The starting design is a nanobody modelled against Prp, a ribosomal processing cysteine protease from Bacillota. Its loops lie across a helix and a neighbouring strand of the target. All structures and binding outcomes here are computed, not measured.

Target sequence: MTKVEFFQDKKSNILGYIIDGHTGYDEYGKDIVCAAVSVLAQTGVISLQRNLKLENLTCVIKDGYIQVELPKKINDDDFKNAQIVLKTVLVGIESIMESYSGYITLKYREV

Starting nanobody, numbered sequentially along the chain: DVQLQASGGGSVQAGGSLRLSCVASQNIRSLVSVGWYRQVPGSQRERVALIFGADTDYAGSVEGRFTISRDNAKNSIYLQMNNLKPEDSAVYYCRALYGTLYWGQGTQVTVSS

Folding the sequences together gives this model.
């Protein structure tokens, strides 16, 4: 079971996400779903870093775990563009869940 | 678990309007997404309208005619369907994402020419 949480403020802006592939690991051989989620999540991190050139991005990447958070000091244009990137990851994960609903949990965490 | 109860379906002449309602057992502010899908017999369910965060998304075939909205106090989601066409005839399902996907019971919409 891959656990996904998106960090959300009170205005429904997305501030980052956590993806943990190790939680609820009771189904051996679910590599395809884990790989698809990992590629989406890593692409989101790379886009924030390379396309938006965000400095001071909080980022933890380990085997089976990805965490990214937007910097607290971020200008309005970068924040707006980051919403597109982060929502792209969210939409992608929701799309995977439509075909593989039993392999991913997805929730908001209000911060 | 999220339970969803849809209502408001019925029969209407082309050009008419219907309003679908869906009541959720969970606080709808906590849902990752919520919205409406529809299904014609023999076809897959298709997205009609979806609320996710502060955004909404509509299928191209209904854009400009259908409006999705929510009432947090009533834990309710609505689909206002205007200028209905015979091709809008389907069973309409409310869907929520909270941890996993949850589906409501279908409500039939029939549009006659």
């Amino acid at each position: 079971m891959t656990k996904v949480e998106f960090f959300q403020d009170k205005k429904s802006n997305i501030l980052g996400y956590i993806i943990d592939g190790h939680t609820g690991y009771d189904e051996y051989g679910k590599d395809i779903v884990c790989a698809a989620v990992s590629v989406l999540a890593q692409t989101g991190v790379i886009s924030l870093q390379r396309n938006l050139k965000l400095e001071n991005l909080t980022c933890v990447i380990k085997d089976g775990y990805i965490q990214v958070e937007l910097p607290k000091k971020i200008n309005d244009d970068d924040f707006k563009n980051a919403q597109i990137v982060l929502k792209t990851v969210l939409v992608g994960i929701e799309s995977i869940m439509e075909s593989y609903s039993g392999y991913i949990t997805l929730k908001y965490r209000e911060v | 678990d999220v339970q969803l109860q849809a209502s408001g379906g019925g029969s209407v002449q082309a050009g008419g309007s219907l309003r679908l309602s869906c009541v959720a057992s969970q606080n709808i502010r906590s849902l990752v997404s919520v919205g409406w899908y529809r299904q014609v017999p023999g076809s897959q369910r298709e997205r009609v309208a979806l609320i996710f965060g502060a955004d909404t998304d509509y299928a191209g075939s209904v854009e400009g005619r259908f409006t999705i909205s929510r009432d947090n106090a009533k834990n309710s989601i609505y689909l206002q369907m205007n200028n209905l066409k015979p091709e809008d005839s389907a069973v309409y399902y409310c869907r929520a994402l909270y941890g996993t996907l949850y589906w409501g019971q279908g409500t039939q919409v029939t549009v006659s020419s």

On the target's helix, Glu94 and Glu98 form salt bridges with the binder's Arg95 and accept hydrogen bonds from its Ser33 and Tyr37, respectively. The binder's Asp55 pairs with target Lys87, and its Phe52 rests on target Val91. Along the strand, binder Val32 and Gly99 make backbone hydrogen bonds to target Tyr108 and Leu106. Each mutant is built on the best design so far and compared with it.

What is the expected outcome of changing serine 33 to lysine and leucine 97 to isoleucine? Probably much diminished binding. In CDR1, Ser33 hydrogen-bonds to target Glu94, while Leu97 in CDR3 lies against target Glu94, Met97 and Leu106. The mutant cannot be placed reliably. Lysine may be too long despite its complementary charge, but this pair cannot separate the two effects.

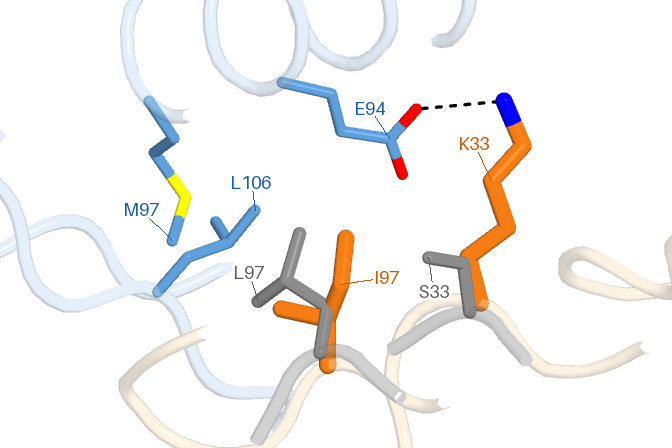
Serine 33 to lysine and leucine 97 to isoleucine near target Glu94, Met97 and Leu106, with old side chains gray, new ones orange and target residues blue. Throughout, dashed lines are the polar contacts of just the one model drawn; some don't hold up in repeat predictions, and the text doesn't count them.

Would glycine 53 to glutamate with leucine 97 to tyrosine strengthen the grip? No, the predicted grip is far weaker. Gly53 in CDR2 only grazes target Gln8, Ser12 and Tyr108. Both replacements add bulk, either could crowd the interface, and no dependable pose emerges.

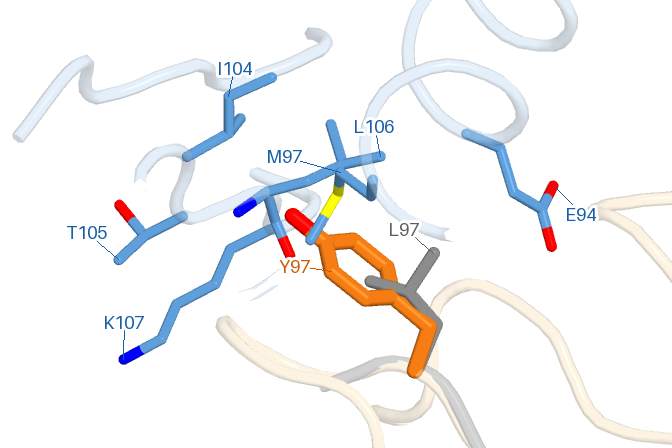
Leucine 97 to tyrosine, laid onto the earlier pose, near target Glu94, Met97 and Leu106.

Is glycine 99 to threonine likely to hurt the interaction? Yes, it likely hurts severely. Gly99 joins CDR3 to target Leu106, backbone to backbone, and the mutant has no convincing placement. Glycine may allow a close approach or backbone shape that a side chain prevents.

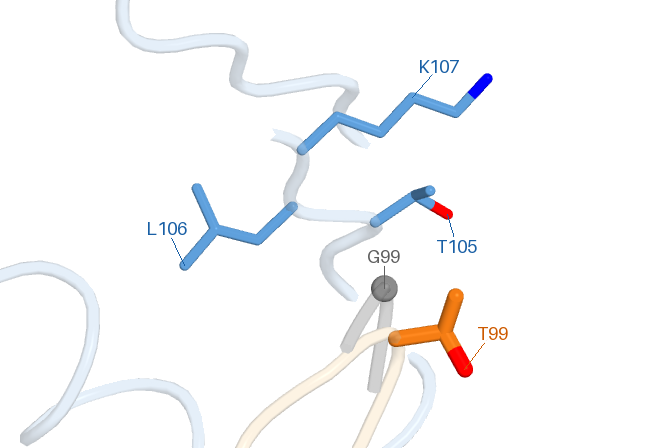
Glycine 99 to threonine beside target Thr105, Leu106 and Lys107.

Does the mutant with leucine 97 to isoleucine and threonine 100 to lysine retain less affinity? No, it is predicted to retain about the same. Ile97 keeps leucine's partners. Lys100 gives up threonine's hydrogen bond to the backbone of target Ser101 and just brushes target Met97. Isoleucine is tolerated in this pairing, which casts suspicion on the earlier Lys33.

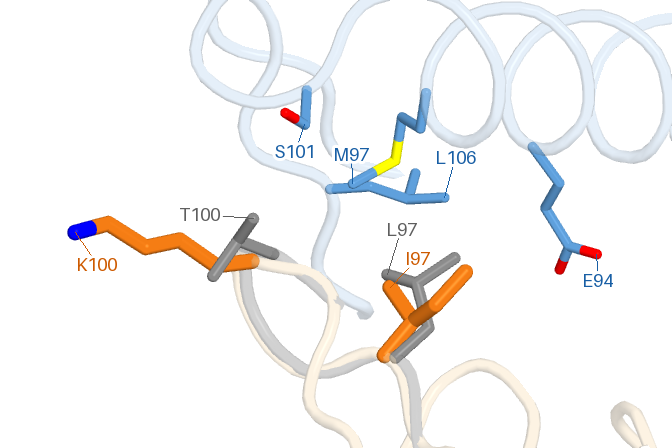
Leucine 97 to isoleucine and threonine 100 to lysine near target Glu94, Met97, Ser101 and Leu106.

How should leucine 97 to glutamine rank against the best design so far? Far below it in predicted binding, with no trustworthy pose. A polar amide presumably makes a poor substitute for leucine against the target's hydrophobic Met97 and Leu106.

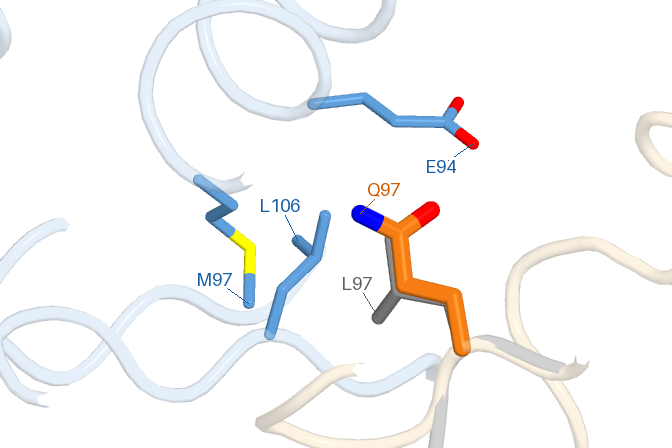
Leucine 97 to glutamine, laid onto the earlier pose, near target Glu94, Met97 and Leu106.

Does leucine 31 to aspartate with glycine 99 to tyrosine gain affinity? No, computed affinity falls sharply, and the binder's position becomes uncertain. Leu31 in CDR1 makes only glancing contact with target Tyr108. Losing Gly99 could suffice, as it did with threonine, though the aspartate's share is unknown.

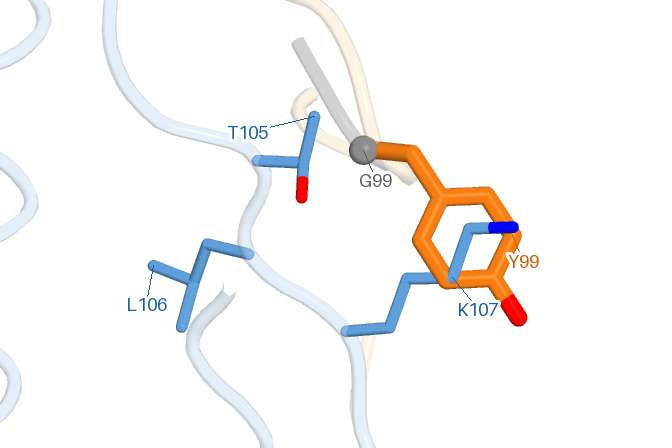
Glycine 99 to tyrosine, laid onto the earlier pose, beside target Thr105, Leu106 and Lys107.

What should we expect from serine 33 to asparagine? Probably much poorer binding, with no reliable pose. Asparagine could in principle donate serine's hydrogen bond to target Glu94, so the site seems to need a small side chain as well as a polar one.

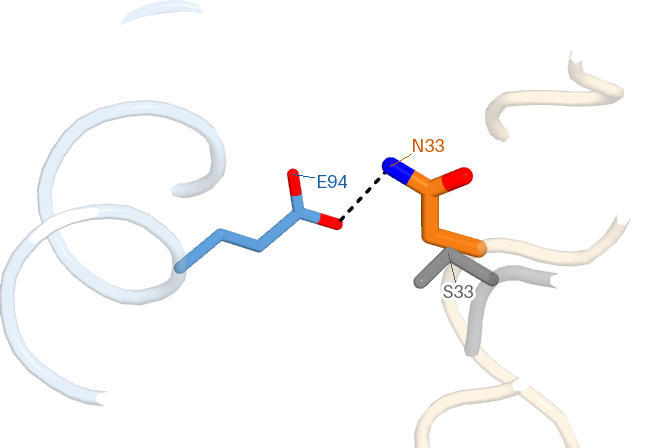
Serine 33 to asparagine beside target Glu94.

Would phenylalanine 52 to tyrosine tighten the binder's hold? Yes, it strengthens predicted binding. This CDR2 ring keeps its contact with target Val91 and now also meets Leu90 and Glu94, hydrogen-bonding to the latter. That bond plausibly explains the gain, even though binder Thr100 loses its bond to target Ser101. Tyr52 is carried forward.

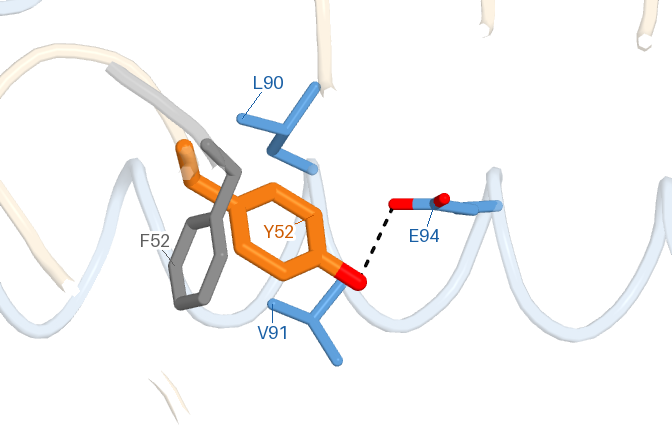
Phenylalanine 52 to tyrosine near target Leu90, Val91 and Glu94.

Are alanine 54 to leucine and threonine 100 to glutamate likely to harm the interaction? No, together they should help. Leu54 in CDR2 settles against the target's loop residues Lys11 and Ser12, which alanine scarcely reaches. Glu100 only skims target Met1, Met97, Ile104 and Thr105, while binder Leu101 gains contact with target Met97. The added packing may be responsible, but neither replacement can be credited alone. Both are kept.

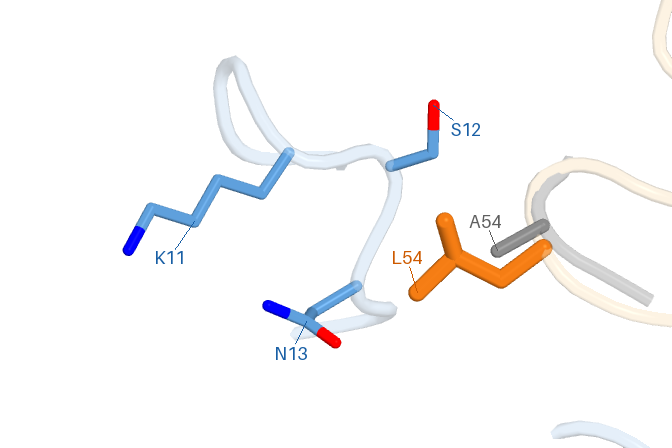
Alanine 54 to leucine beside target Lys11, Ser12 and Asn13.

Does the valine 32 to phenylalanine mutant hold less affinity? Yes, far less is predicted, and it finds no dependable pose. Val32 in CDR1 nestles among target Leu90, Leu106, Lys107 and Tyr108. A ring probably overfills that space and disturbs the backbone bond to Tyr108.

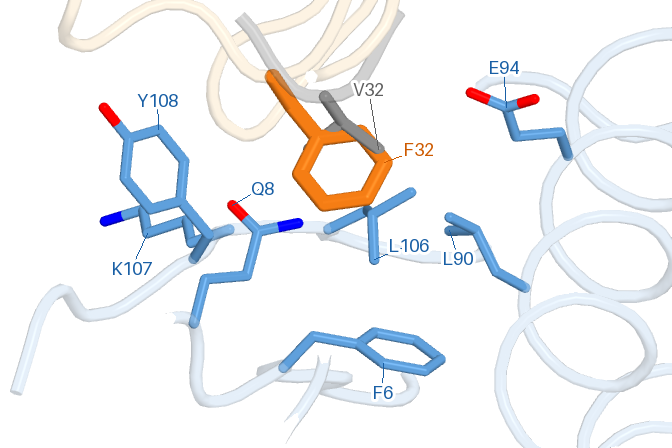
Valine 32 to phenylalanine among target Leu90, Leu106, Lys107 and Tyr108.

Where does tyrosine 52 to tryptophan with leucine 54 to alanine rank? Far below the best design so far in predicted binding. Trp52 still lies against target Lys87, Leu90 and Val91 but lacks the bond to Glu94. Ala54 surrenders the loop packing, and binder Val32 loses contact with target Leu90. Any of these losses could contribute.

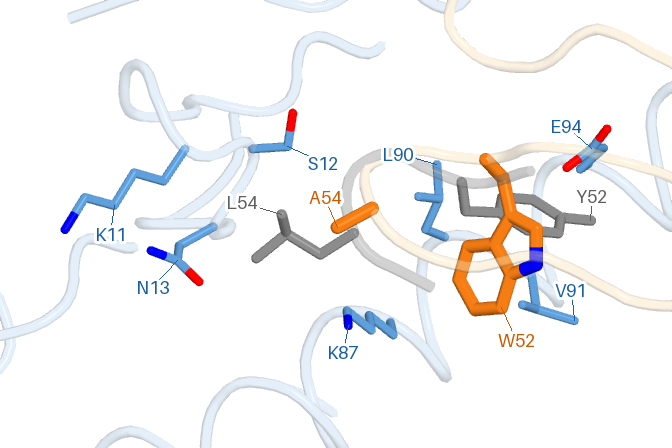
Tyrosine 52 to tryptophan and leucine 54 to alanine near target Lys11, Ser12, Lys87, Leu90, Val91 and Glu94.

Is tyrosine 52 to asparagine a gain in affinity? No, modelled affinity drops steeply, leaving no credible placement. Asparagine can donate hydrogen bonds, but it is probably too short to cover target Val91 and reach Glu94.

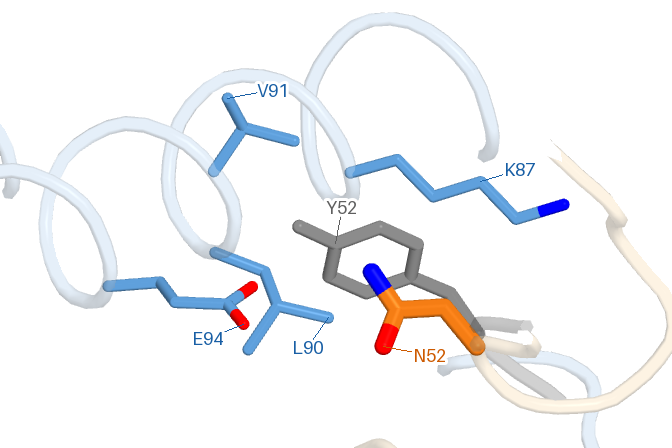
Tyrosine 52 to asparagine near target Lys87, Leu90, Val91 and Glu94.

What is the likely effect of leucine 50 to glycine? Probably diminished binding. Leu50 only brushes target Glu94, and glycine makes no lasting target contact, while binder Arg95 gains packing against target Glu98. These contacts explain little; leucine may instead support the shape of CDR2.

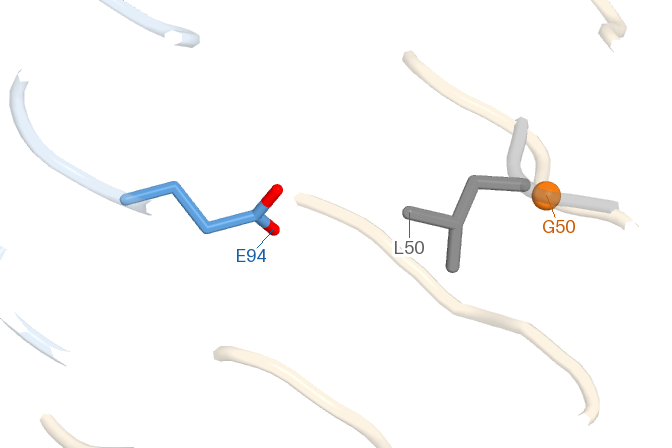
Leucine 50 to glycine near target Glu94.

Would tyrosine 98 to aspartate strengthen the grip? No, predicted binding stays roughly where it was. In CDR3, the ring's packing against target Lys107 gives way to a salt bridge with the same lysine, apparently an even trade. Tyr98 stays.

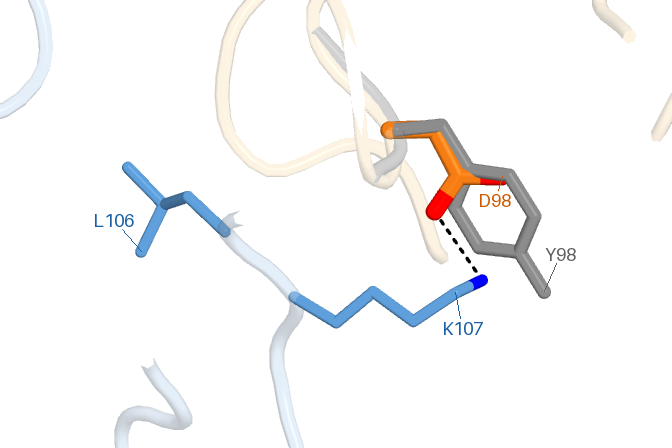
Tyrosine 98 to aspartate beside target Leu106 and Lys107.

Is tyrosine 52 to arginine likely to hurt the interaction? No, it should help. Arg52 keeps contact with target Val91 and turns the hydrogen bond to Glu94 into a salt bridge. That charge pairing seems to outweigh lost packing on target Lys87 and Leu90, including binder Val32's contact with Leu90. Arg52 is carried forward.

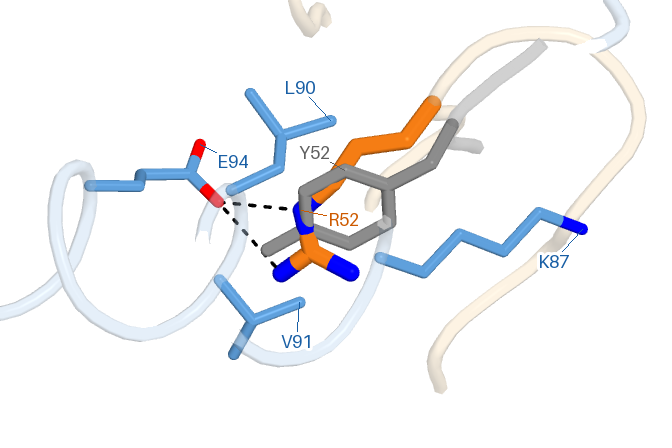
Tyrosine 52 to arginine near target Lys87, Leu90, Val91 and Glu94.

With Arg52 in place, does valine 32 to phenylalanine retain less affinity? Yes, the prediction is again far lower, with no reliable pose. Valine still sits against target Leu106, Lys107 and Tyr108, where room for a ring appears lacking.

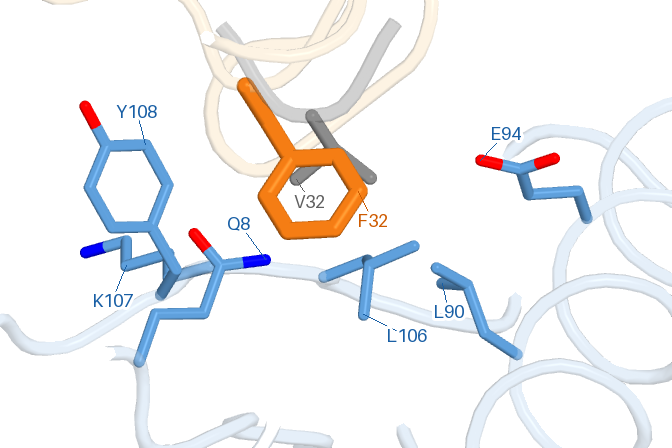
Valine 32 to phenylalanine near target Leu90, Leu106, Lys107 and Tyr108.

How does leucine 97 to isoleucine rank on its own? Far below the best design so far in computed binding. Ile97 keeps the same partners, and binder Tyr37 gains packing on target Glu98, but binder Arg52 and Tyr98 lose theirs on target Val91 and Lys107. Isoleucine's branching may shift the fit. Since it was tolerated alongside Lys100, its effect seems to depend on the surrounding residues.

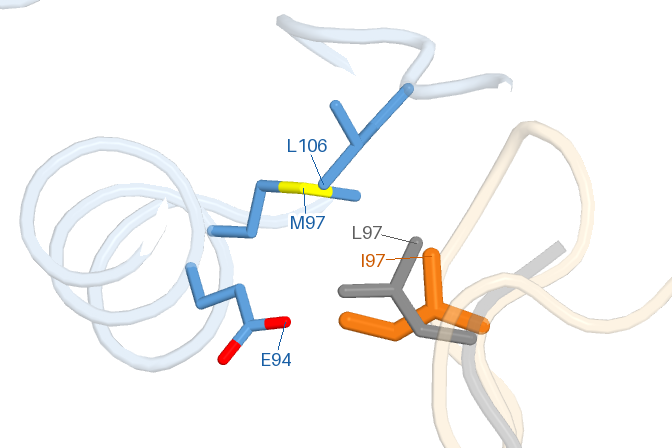
Leucine 97 to isoleucine near target Glu94, Met97 and Leu106.

Does glycine 53 to serine with glycine 99 to asparagine raise affinity? No, predicted affinity falls a long way, and the mutant cannot be confidently placed. Gly53 lightly touches target Ser12 and Tyr108, while Gly99 holds the backbone bond to target Leu106. Losing Gly99 is the likelier cause, but position 53 is never tested alone.

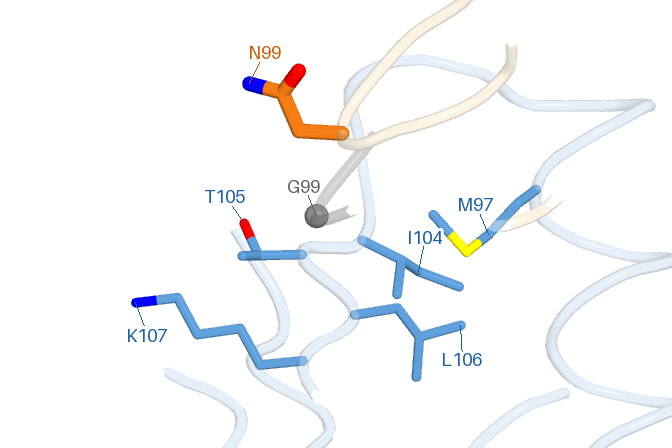
Glycine 99 to asparagine near target Met97, Thr105, Leu106 and Lys107.

The best design overall carries phenylalanine 52 to arginine, alanine 54 to leucine and threonine 100 to glutamate. It is predicted to bind far better than the start, through a confidently modelled interface that also pairs binder Arg29 with target Glu110.

Final sequence: DVQLQASGGGSVQAGGSLRLSCVASQNIRSLVSVGWYRQVPGSQRERVALIRGLDTDYAGSVEGRFTISRDNAKNSIYLQMNNLKPEDSAVYYCRALYGELYWGQGTQVTVSS

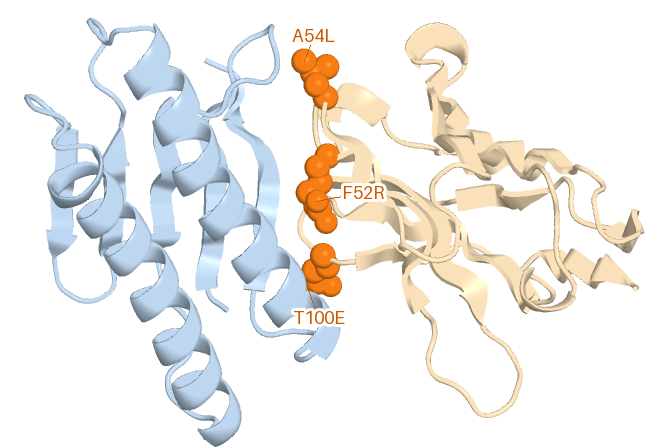
The final complex, target pale blue and binder pale orange, with side chains that differ from the start as orange spheres.

The predictions favor a binder that surrounds the target's Glu94 and Glu98 with positive charges and hydrogen-bond donors: Arg95, Tyr37, a small Ser33 and a long side chain at 52, where arginine leads tyrosine. They favor compact Val32 and Gly99 for backbone bonding to the target's strand, and Leu97 against target Met97 and Leu106. Leucine is preferred at binder position 50, Leu54 and Glu100 help as a pair, and position 98 accepts tyrosine or aspartate.

The replacements to avoid, by these predictions, are larger side chains at 32, 33 and 99, a short one at 52, and glutamine at 97, where even isoleucine is risky.